Engineer: The target is the CRISPR-associated endonuclease Cas1 from Schleiferilactobacillus, possibly just one domain of it: MRTDTDHTFPLDDIQSILLDNLATSITANVLSQLSKNNIAVIVSDVQHLPTTTLLPIQGYYHKLTALRQQLTVPKRFKDRLWQKIIRRKILNQSAVLNILNVTGGISMSRFASAVKEGDSTHQEGYAAAFYFQSAFGEVFSRRTEDVQNAALNYGYAIIRSCVAREICAFGLEPSWGIFHRNQMNPFNLADDFMETFRPIVDLVVLQMHFDESDALTSQAKKELLNIQSLDVQINESIQTVRNAIHMTVESISAAYATGKMSGISLPQLIPLHPHEFA

The starting minibinder is: SNLLTELEIDEQGYLEIVAYHRDDDEDDRPYAYLYRDRDDGDVKLELVQRSEDIEVDIERDRDNPNIFDIEIRDRNDPDEEPRLIVIFIRR

This is the structural model for those sequences.
Amino acid sequence: MRTDTDHTFPLDDIQSILLDNLATSITANVLSQLSKNNIAVIVSDVQHLPTTTLLPIQGYYHKLTALRQQLTVPKRFKDRLWQKIIRRKILNQSAVLNILNVTGGISMSRFASAVKEGDSTHQEGYAAAFYFQSAFGEVFSRRTEDVQNAALNYGYAIIRSCVAREICAFGLEPSWGIFHRNQMNPFNLADDFMETFRPIVDLVVLQMHFDESDALTSQAKKELLNIQSLDVQINESIQTVRNAIHMTVESISAAYATGKMSGISLPQLIPLHPHEFA
Amino acid sequence: SNLLTELEIDEQGYLEIVAYHRDDDEDDRPYAYLYRDRDDGDVKLELVQRSEDIEVDIERDRDNPNIFDIEIRDRNDPDEEPRLIVIFIRR
């Protein structure tokens, strides 16, 4: 309820605040006011992963509702969601090959169409083996300690951090995955949701030029950070990667409540274009 | 770094994002505040820029109007990573 003044207080309009820096200070009075207004505050670490959230002592009823929905979805819902995610991942890997004019996009499409609920026929693994050899070369290995793999790891960590921050912002438990269940991984759900975004990182890295050094330069890290501003297609519109992550997590959070796959939004990879700011 | 950033709530209840160098006068501090515009009913984040040394960039996300990005940079240390604050609005 608004106050009895003519003013609209902006705290009523705020859902959440992300502090993606460790240098911003907040007084106890501000923390109390944000909590009283059910405003989520999320703080990221130096690697831009969520590590802290402000929770009021008085019940946050939307949090419990979101958590219950997440924890109680049936196994088949998780298997159907995973099928959708893996199909889109493989289709995005196909798009990488097509954009690079590398043979194999038809083979990738066949892997995608063969994905069953829960990826029970292991199409993700077969597709990945074919895709990495086709895109990165026959001698490529993800275990090699080289600059190209360092760039992939850095870009994946950025996307994972963005996904994890959105999961926390929507009140979901990031350790409770749909497919990943590593007891030591606090972000199993982020690893699940980011799968469709990984090929965007791959395409960026494949188009980068590396010096002869084994280490990522500051410039290369800035290029990888800028992946968040690149365009993808989602819901038949062009969106930044960052906004597509928000839309994906929002849509899956809503699907926990409805049980329906039809509202789920996943990114479709398109040729890389820097986002033009007027 | 000498750059300080703070979240504050002013006497009228508005959320403010304030940035300054340690020795700056209080009246010279840039700040951004969030309000609902009575003319169009939209939520806005307005910048009062008072420093040549501190850059506060506010962008409403082009594709999701419920998101404001606030980037704060110390022009005296251009290699420092920007301080990012993101505000999500209820719709």

Analyst: All the structures and effects on binding here come from prediction, not laboratory measurement.

Engineer: Is predicted binding diminished in the L84G/F88H/R90Y variant?

Analyst: No, it is about the same, so the start remains the working design. Binder positions 84 and 88, in strand 7, lose side-chain packing on the target's Asp20 and Ser16 but keep their backbone pairing. In the following loop, Tyr90 preserves the arginine's packing while giving up its side-chain hydrogen bonds to the target's backbone. The surviving backbone pairing may be what cushions these losses.

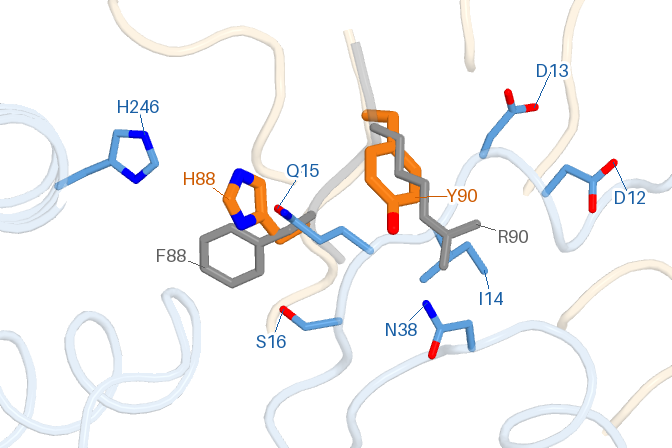
R90Y and F88H near target Asp13, Gln15 and Ser16, with old side chains gray, new ones orange and target residues blue. In every panel, a dashed line is a polar contact in that particular model; the text goes by what most predictions agree on, which may be fewer bonds.

Engineer: Tighter or looser binding after R38E/N64M?

Analyst: Tighter, in the model, and this becomes the working design. Both swaps are in binder loops. Arg38 hydrogen-bonds to the backbone of target Asp6, whereas Glu38 only grazes target His7. Met64 trades asparagine's hydrogen bond with target Asn243 for packing against Asn243, His246 and Met247. That broader contact could explain the gain, though the swaps arrive together.

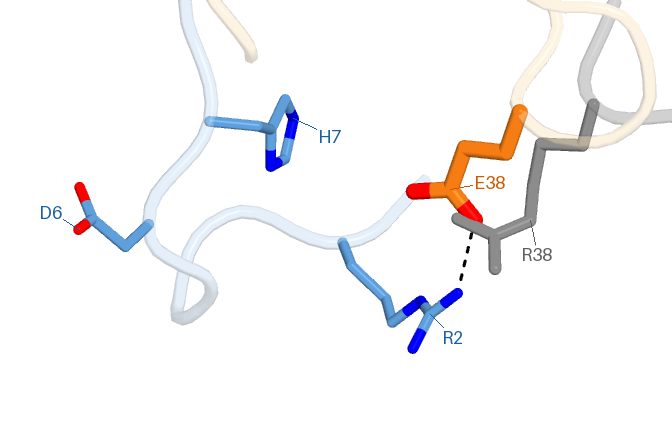
R38E beside target Arg2, Asp6 and His7.

Engineer: Does E6L/R91N cost us anything in binding?

Analyst: Yes, binding is predicted to fall, so neither swap stays. Leu6, in binder strand 1, rests on target Ser25, which the glutamate hardly reaches. At the binder's tail, however, Asn91 has no steady contact to replace arginine's salt bridge with target Glu250. Losing that charge pair may outweigh the added packing.

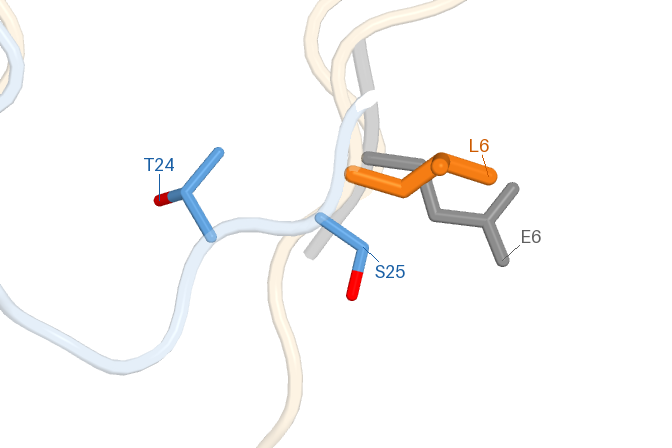
E6L beside target Thr24 and Ser25.

Engineer: Is the I67V/R90M variant a gain or a loss, in your view?

Analyst: Seemingly a loss, going by the prediction, and we drop it. In binder strand 6, the shorter Val67 gives up isoleucine's packing on target His246. Met90 packs as arginine does but cannot donate its side-chain hydrogen bonds. Tyr90 loses those too without an overall penalty, so they alone are an unconvincing explanation.

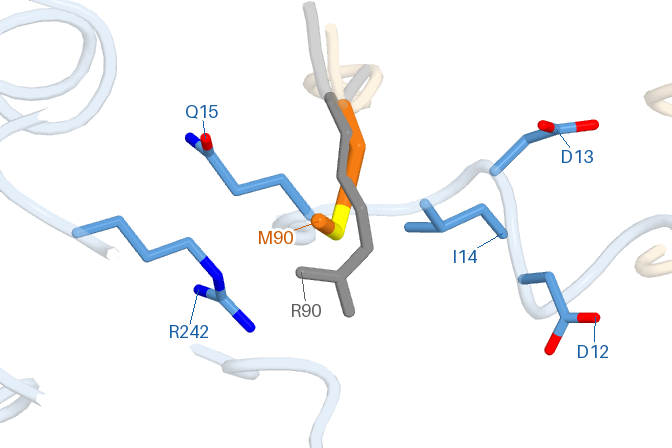
R90M near target Asp12, Asp13, Ile14 and Gln15, with the old binder laid onto the new pose.

Engineer: Does E38R/R83E diminish binding?

Analyst: No, predicted binding is essentially undiminished, and the working design stands. The restored Arg38 lies against target Asp6, His7 and Thr8. Glu83, in binder strand 7, keeps arginine's contact with target Asn21 but loses Ala23. Unless the effects cancel, charge matters little at either position, which points toward Met64 for the earlier gain.

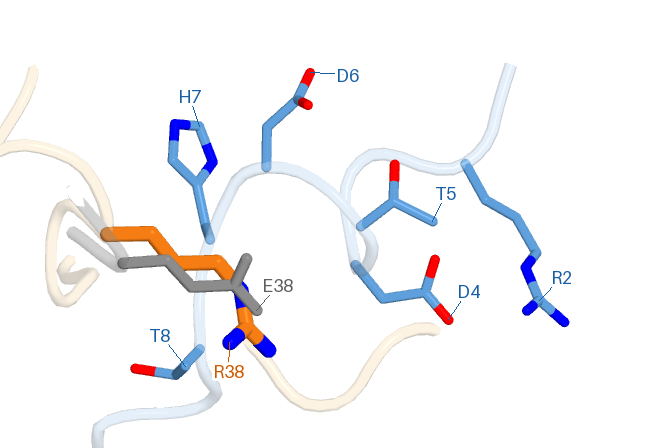
E38R beside target Asp6, His7 and Thr8.

Engineer: After T5V/F88Q, is binding tighter or looser?

Analyst: Looser, as computed, so we leave it. Val5, in binder strand 1, resembles threonine in shape but lacks the hydroxyl that bonds to target Thr24. Gln88 exchanges phenylalanine's packing on target Ser16, Glu166, Ala169 and His246 for hydrogen bonds to Gln15, Ser16, Asn226 and Ser229. The pose also shifts, making either swap hard to blame.

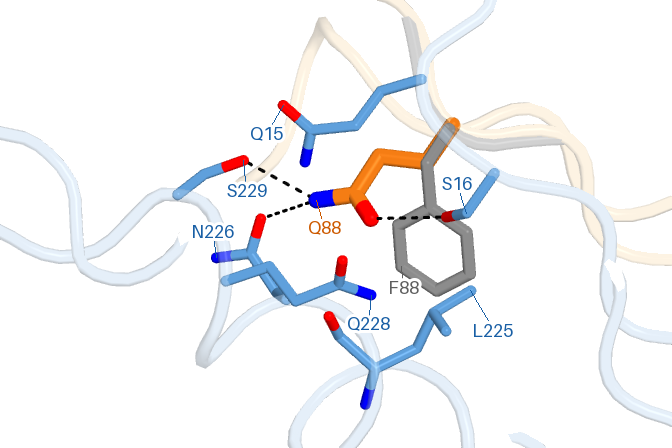
F88Q among target Gln15, Ser16, Asn226 and Ser229, with the old binder laid onto the new pose.

Engineer: Is there any cost to L7V/F88P?

Analyst: Yes, the model has binding weakening, and both are discarded. Leu7, in binder strand 1, reaches the target's hydrophobic Ile17, Leu19 and Ile26, while the smaller valine reaches only Ile26. Pro88 has no backbone amide hydrogen to donate, and its pairing with target Ser16 disappears. Either change plausibly loosens a strand.

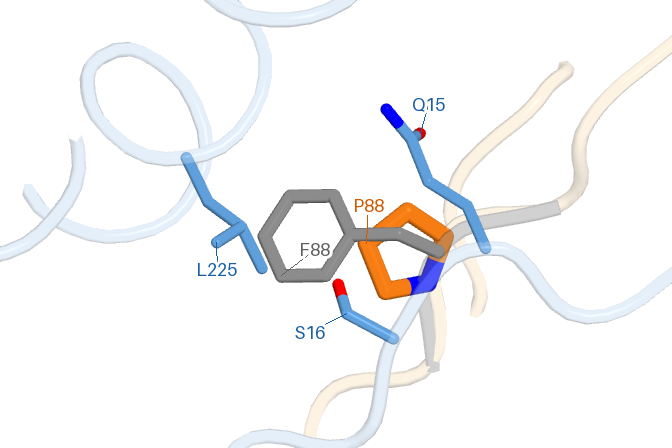
F88P near target Gln15, Ser16 and Leu225, with the old binder laid onto the new pose.

Engineer: Would you call T5Y/V86M a gain or a loss?

Analyst: A predicted loss, so it goes no further. Tyr5 spreads over target Leu19, Ala23 and Thr24 but forfeits threonine's side-chain bond to Thr24. Met86, in binder strand 7, touches target Leu18 as valine does. Elsewhere, binder Leu7 leaves target Ile17. Both replacements of Thr5 accompany losses, hinting that its small, hydroxyl-bearing side chain suits the site.

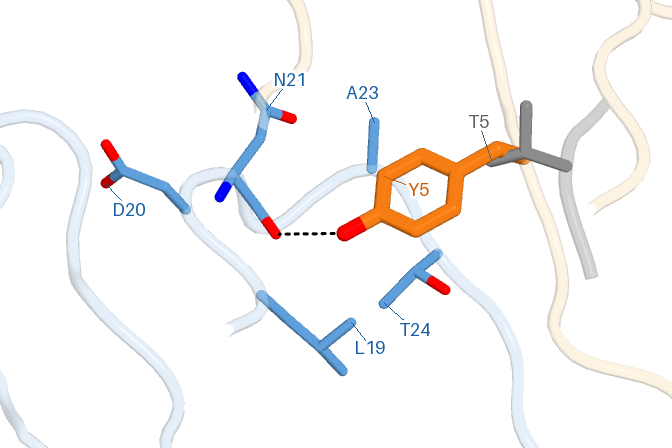
T5Y near target Leu19, Asn21, Ala23 and Thr24.

Engineer: Is binding diminished with L15R/D63S/I67P?

Analyst: Yes, sharply in the prediction, and we reject it. The model cannot place this variant reliably, so there are no new contacts to read. In the working design, Leu15 in strand 2 packs on target Ile14, loop residue Asp63 bonds to target Gln239, and Ile67 meets target His246. A charge at a hydrophobic contact or a proline within a strand could each be disruptive.

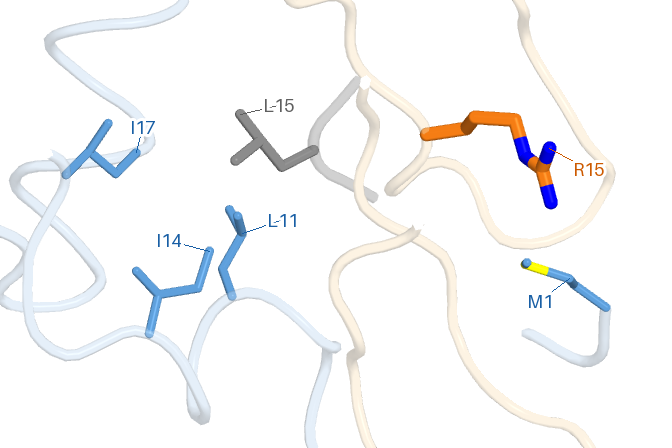
L15R near target Leu11, Ile14 and Ile17, with the variant laid onto the earlier design's pose.

Engineer: Tighter or looser with L34H/D61F?

Analyst: Far looser, by prediction, and neither is kept. In binder strand 3, Leu34 covers target Ile14, but the more polar histidine meets Thr8 instead. Loop residue Phe61 leans on target Arg242, replacing aspartate's hydrogen bond to Asn243. The pose shifts, and binder Arg36 loses its salt bridge with target Asp13, so the damage may extend beyond the swapped sites.

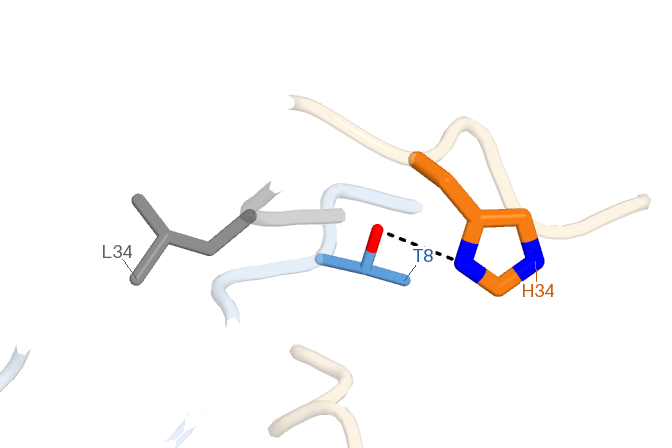
L34H beside target Thr8, with the old binder laid onto the new pose.

Engineer: Do we give up any binding with D63N/F88V/R91E?

Analyst: Yes, binding is expected to drop, so the working design is unchanged. Asn63 loses aspartate's hold on target Gln239. Val88 keeps the backbone pairing but packs on target Gln15 and Leu225 in place of phenylalanine's partners. Glu91 reverses the charge, abandoning target Glu250 for Phe277. That salt bridge is again a suspect, though not an isolated one.

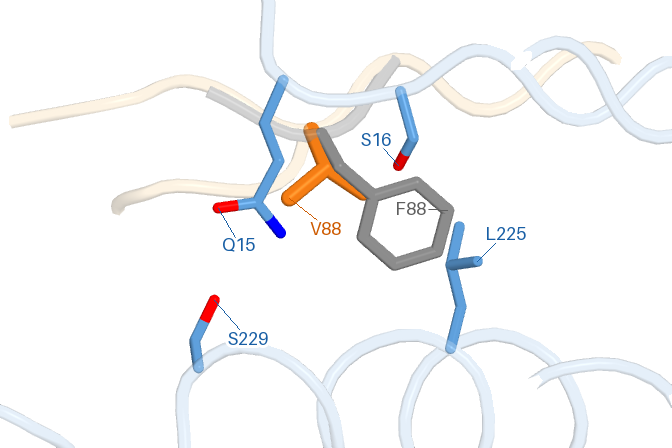
F88V near target Gln15, Ser16 and Leu225, with the old binder laid onto the new pose.

Engineer: How do you read I9Q/Q12Y/R36Y, as a gain or a loss?

Analyst: As a large predicted loss, and it is set aside. Ile9, in binder strand 1, packs on target Val30 and Gln33 in a helix, whereas glutamine bonds to Asn29 instead. Binder loop position 12 makes little contact either way. Tyr36, in strand 3, cannot reproduce arginine's salt bridge with target Asp13. Removing a hydrophobic contact and a charge pair together probably explains the fall.

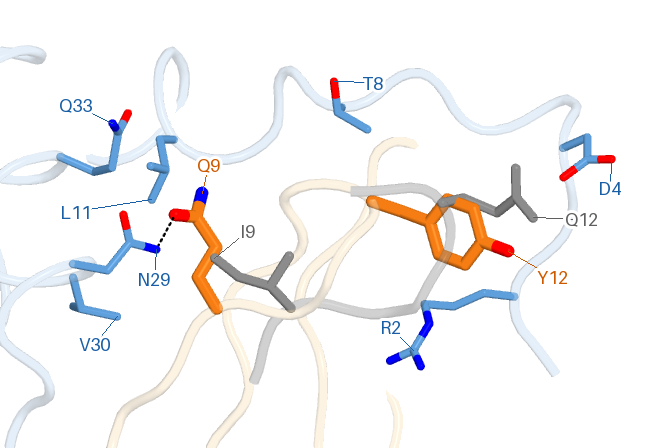
I9Q and Q12Y near target Thr8, Asn29, Val30 and Gln33.

Engineer: Does V43A/M64R/F88Q weaken binding?

Analyst: Yes, it is modelled as weaker, and we pass on it. Ala43, in binder strand 4, no longer reaches target Asp13. Arg64 finds no steady partner, surrendering methionine's packing on target Asn243, His246 and Met247. Gln88 bonds to target Ser16, but apparently that does not make up for the packing lost across the variant.

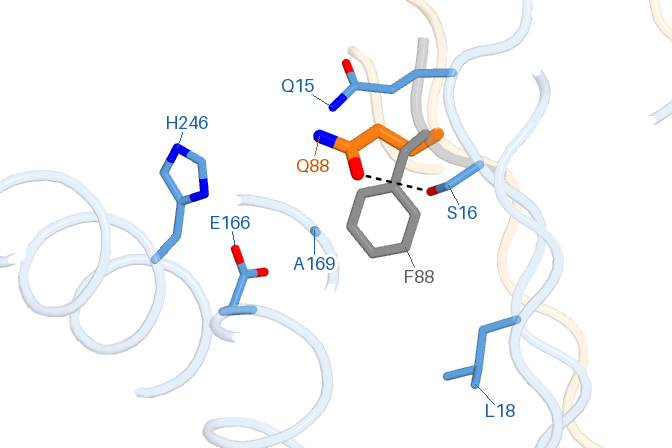
F88Q near target Gln15, Ser16, Glu166, Ala169 and His246.

Engineer: And V86L/F88Q, tighter or looser?

Analyst: Predicted tighter, giving a new working design. Leu86 keeps its backbone pairing with target Leu18, but its side chain moves from Leu18 to Lys221, Lys222 and Leu225 on a target helix. Gln88 leaves phenylalanine's packing behind and hydrogen-bonds to target Gln15, Ser16, Gln228 and Ser229. Binder Met64 settles on the same helix. Since Gln88 also appears in losing variants, its value seems to depend on its companions, perhaps here on Leu86 engaging that helix.

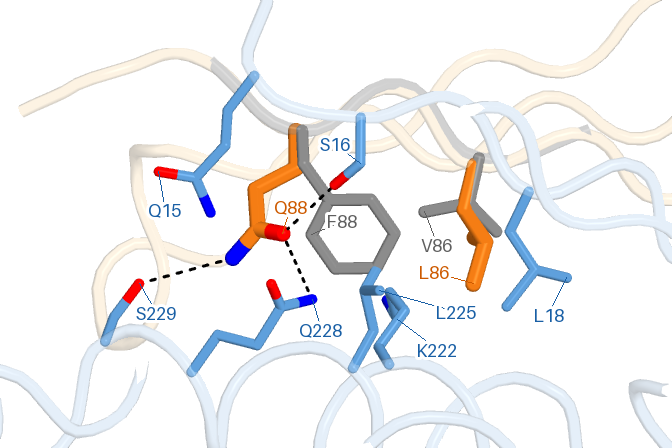
F88Q and V86L near target Ser16, Leu18, Lys222, Leu225 and Ser229, with the old binder laid onto the new pose.

Engineer: Does L4R/D69Q/R83L cost us any binding?

Analyst: No, it gains binding in the model, and all three swaps join the working design. Arg4, in binder strand 1, packs on target Ala23, where leucine has no steady contact. Gln69, in strand 6, turns a salt bridge with target Lys222 into a hydrogen bond. Leu83 keeps arginine's contacts with target Asn21 and Ala23. Binder Thr5 also gains backbone bonds, so better seating of strand 1 may contribute, but no single swap can claim the credit.

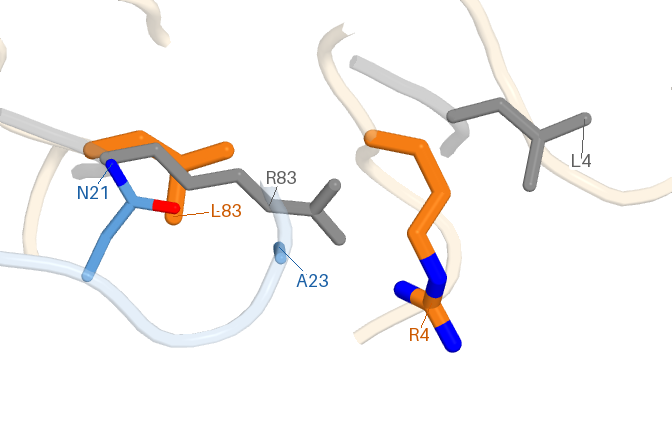
R83L and L4R beside target Asn21 and Ala23.

Engineer: Is I67L/L84Y a gain or a loss, as you see it?

Analyst: A large computed loss, so we decline it. Leu67 keeps isoleucine's contacts with target Lys222 and Leu225 but loses Asn226. Tyr84 retains target Asp20 and Ser218 but loses Lys221. Binder Leu7 also loses its backbone pairing with target Thr27. The ring may fit poorly, or strand 6 may prefer isoleucine's branching, but these modest contact changes hardly explain so steep a drop.

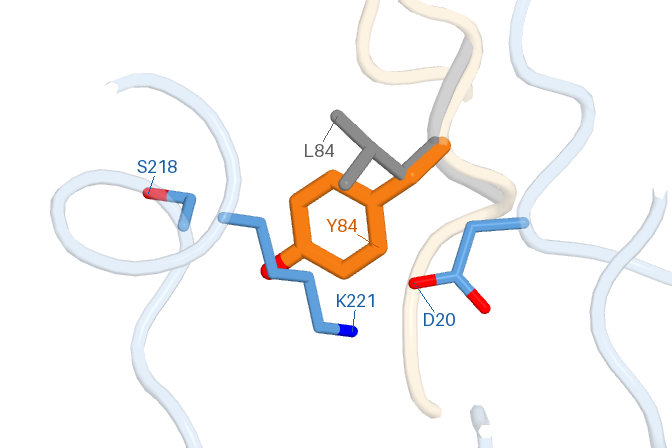
L84Y near target Asp20, Ser218 and Lys221.

Engineer: Which design comes out best overall?

Analyst: The one carrying L4R/R38E/N64M/D69Q/R83L/V86L/F88Q, which has a confidently modelled interface and is predicted to bind far better than the start: SNLRTELEIDEQGYLEIVAYHRDDDEDDRPYAYLYRDEDDGDVKLELVQRSEDIEVDIERDRDMPNIFQIEIRDRNDPDEEPLLILIQIRR

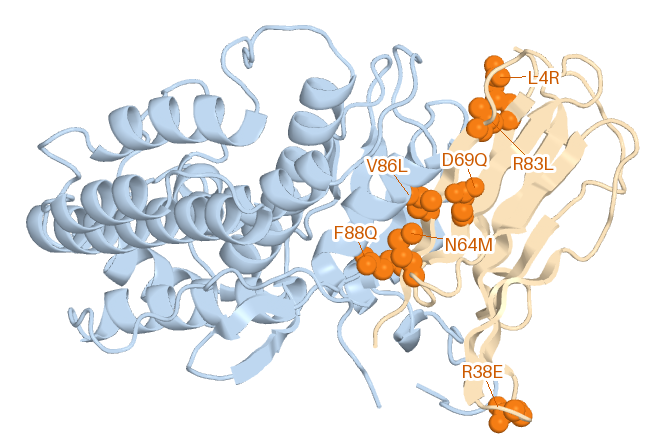
The whole final complex, with the target pale blue, the binder pale orange and side chains that differ from the start as orange spheres.

Engineer: What does this target want from a binder?

Analyst: The predictions favor two strands pairing backbone to backbone with it: binder positions 5 and 7 along target Ala23 to Thr27, and positions 84, 86 and 88 along target Asp20 to Gln15. Around these, they favor aliphatic side chains at binder positions 7, 9, 15 and 34, covering target Ile26, Val30 and Ile14. Binder Thr5 offers a hydroxyl to target Thr24, and binder Arg36 a positive charge to target Asp13.

On the target helix from Ser218 to Ser229, they favor packing from binder Met64, Ile67, Leu84 and Leu86, with glutamines at 69 and, in that setting, 88 supplying hydrogen bonds. Binder positions 38 and 83 appear tolerant.

They disfavor proline in the contacting strands, polar or charged replacements for the hydrophobic contacts at 9, 15 and 34, and tyrosine at 5 or 84. Because every step combines swaps, these preferences remain inferences.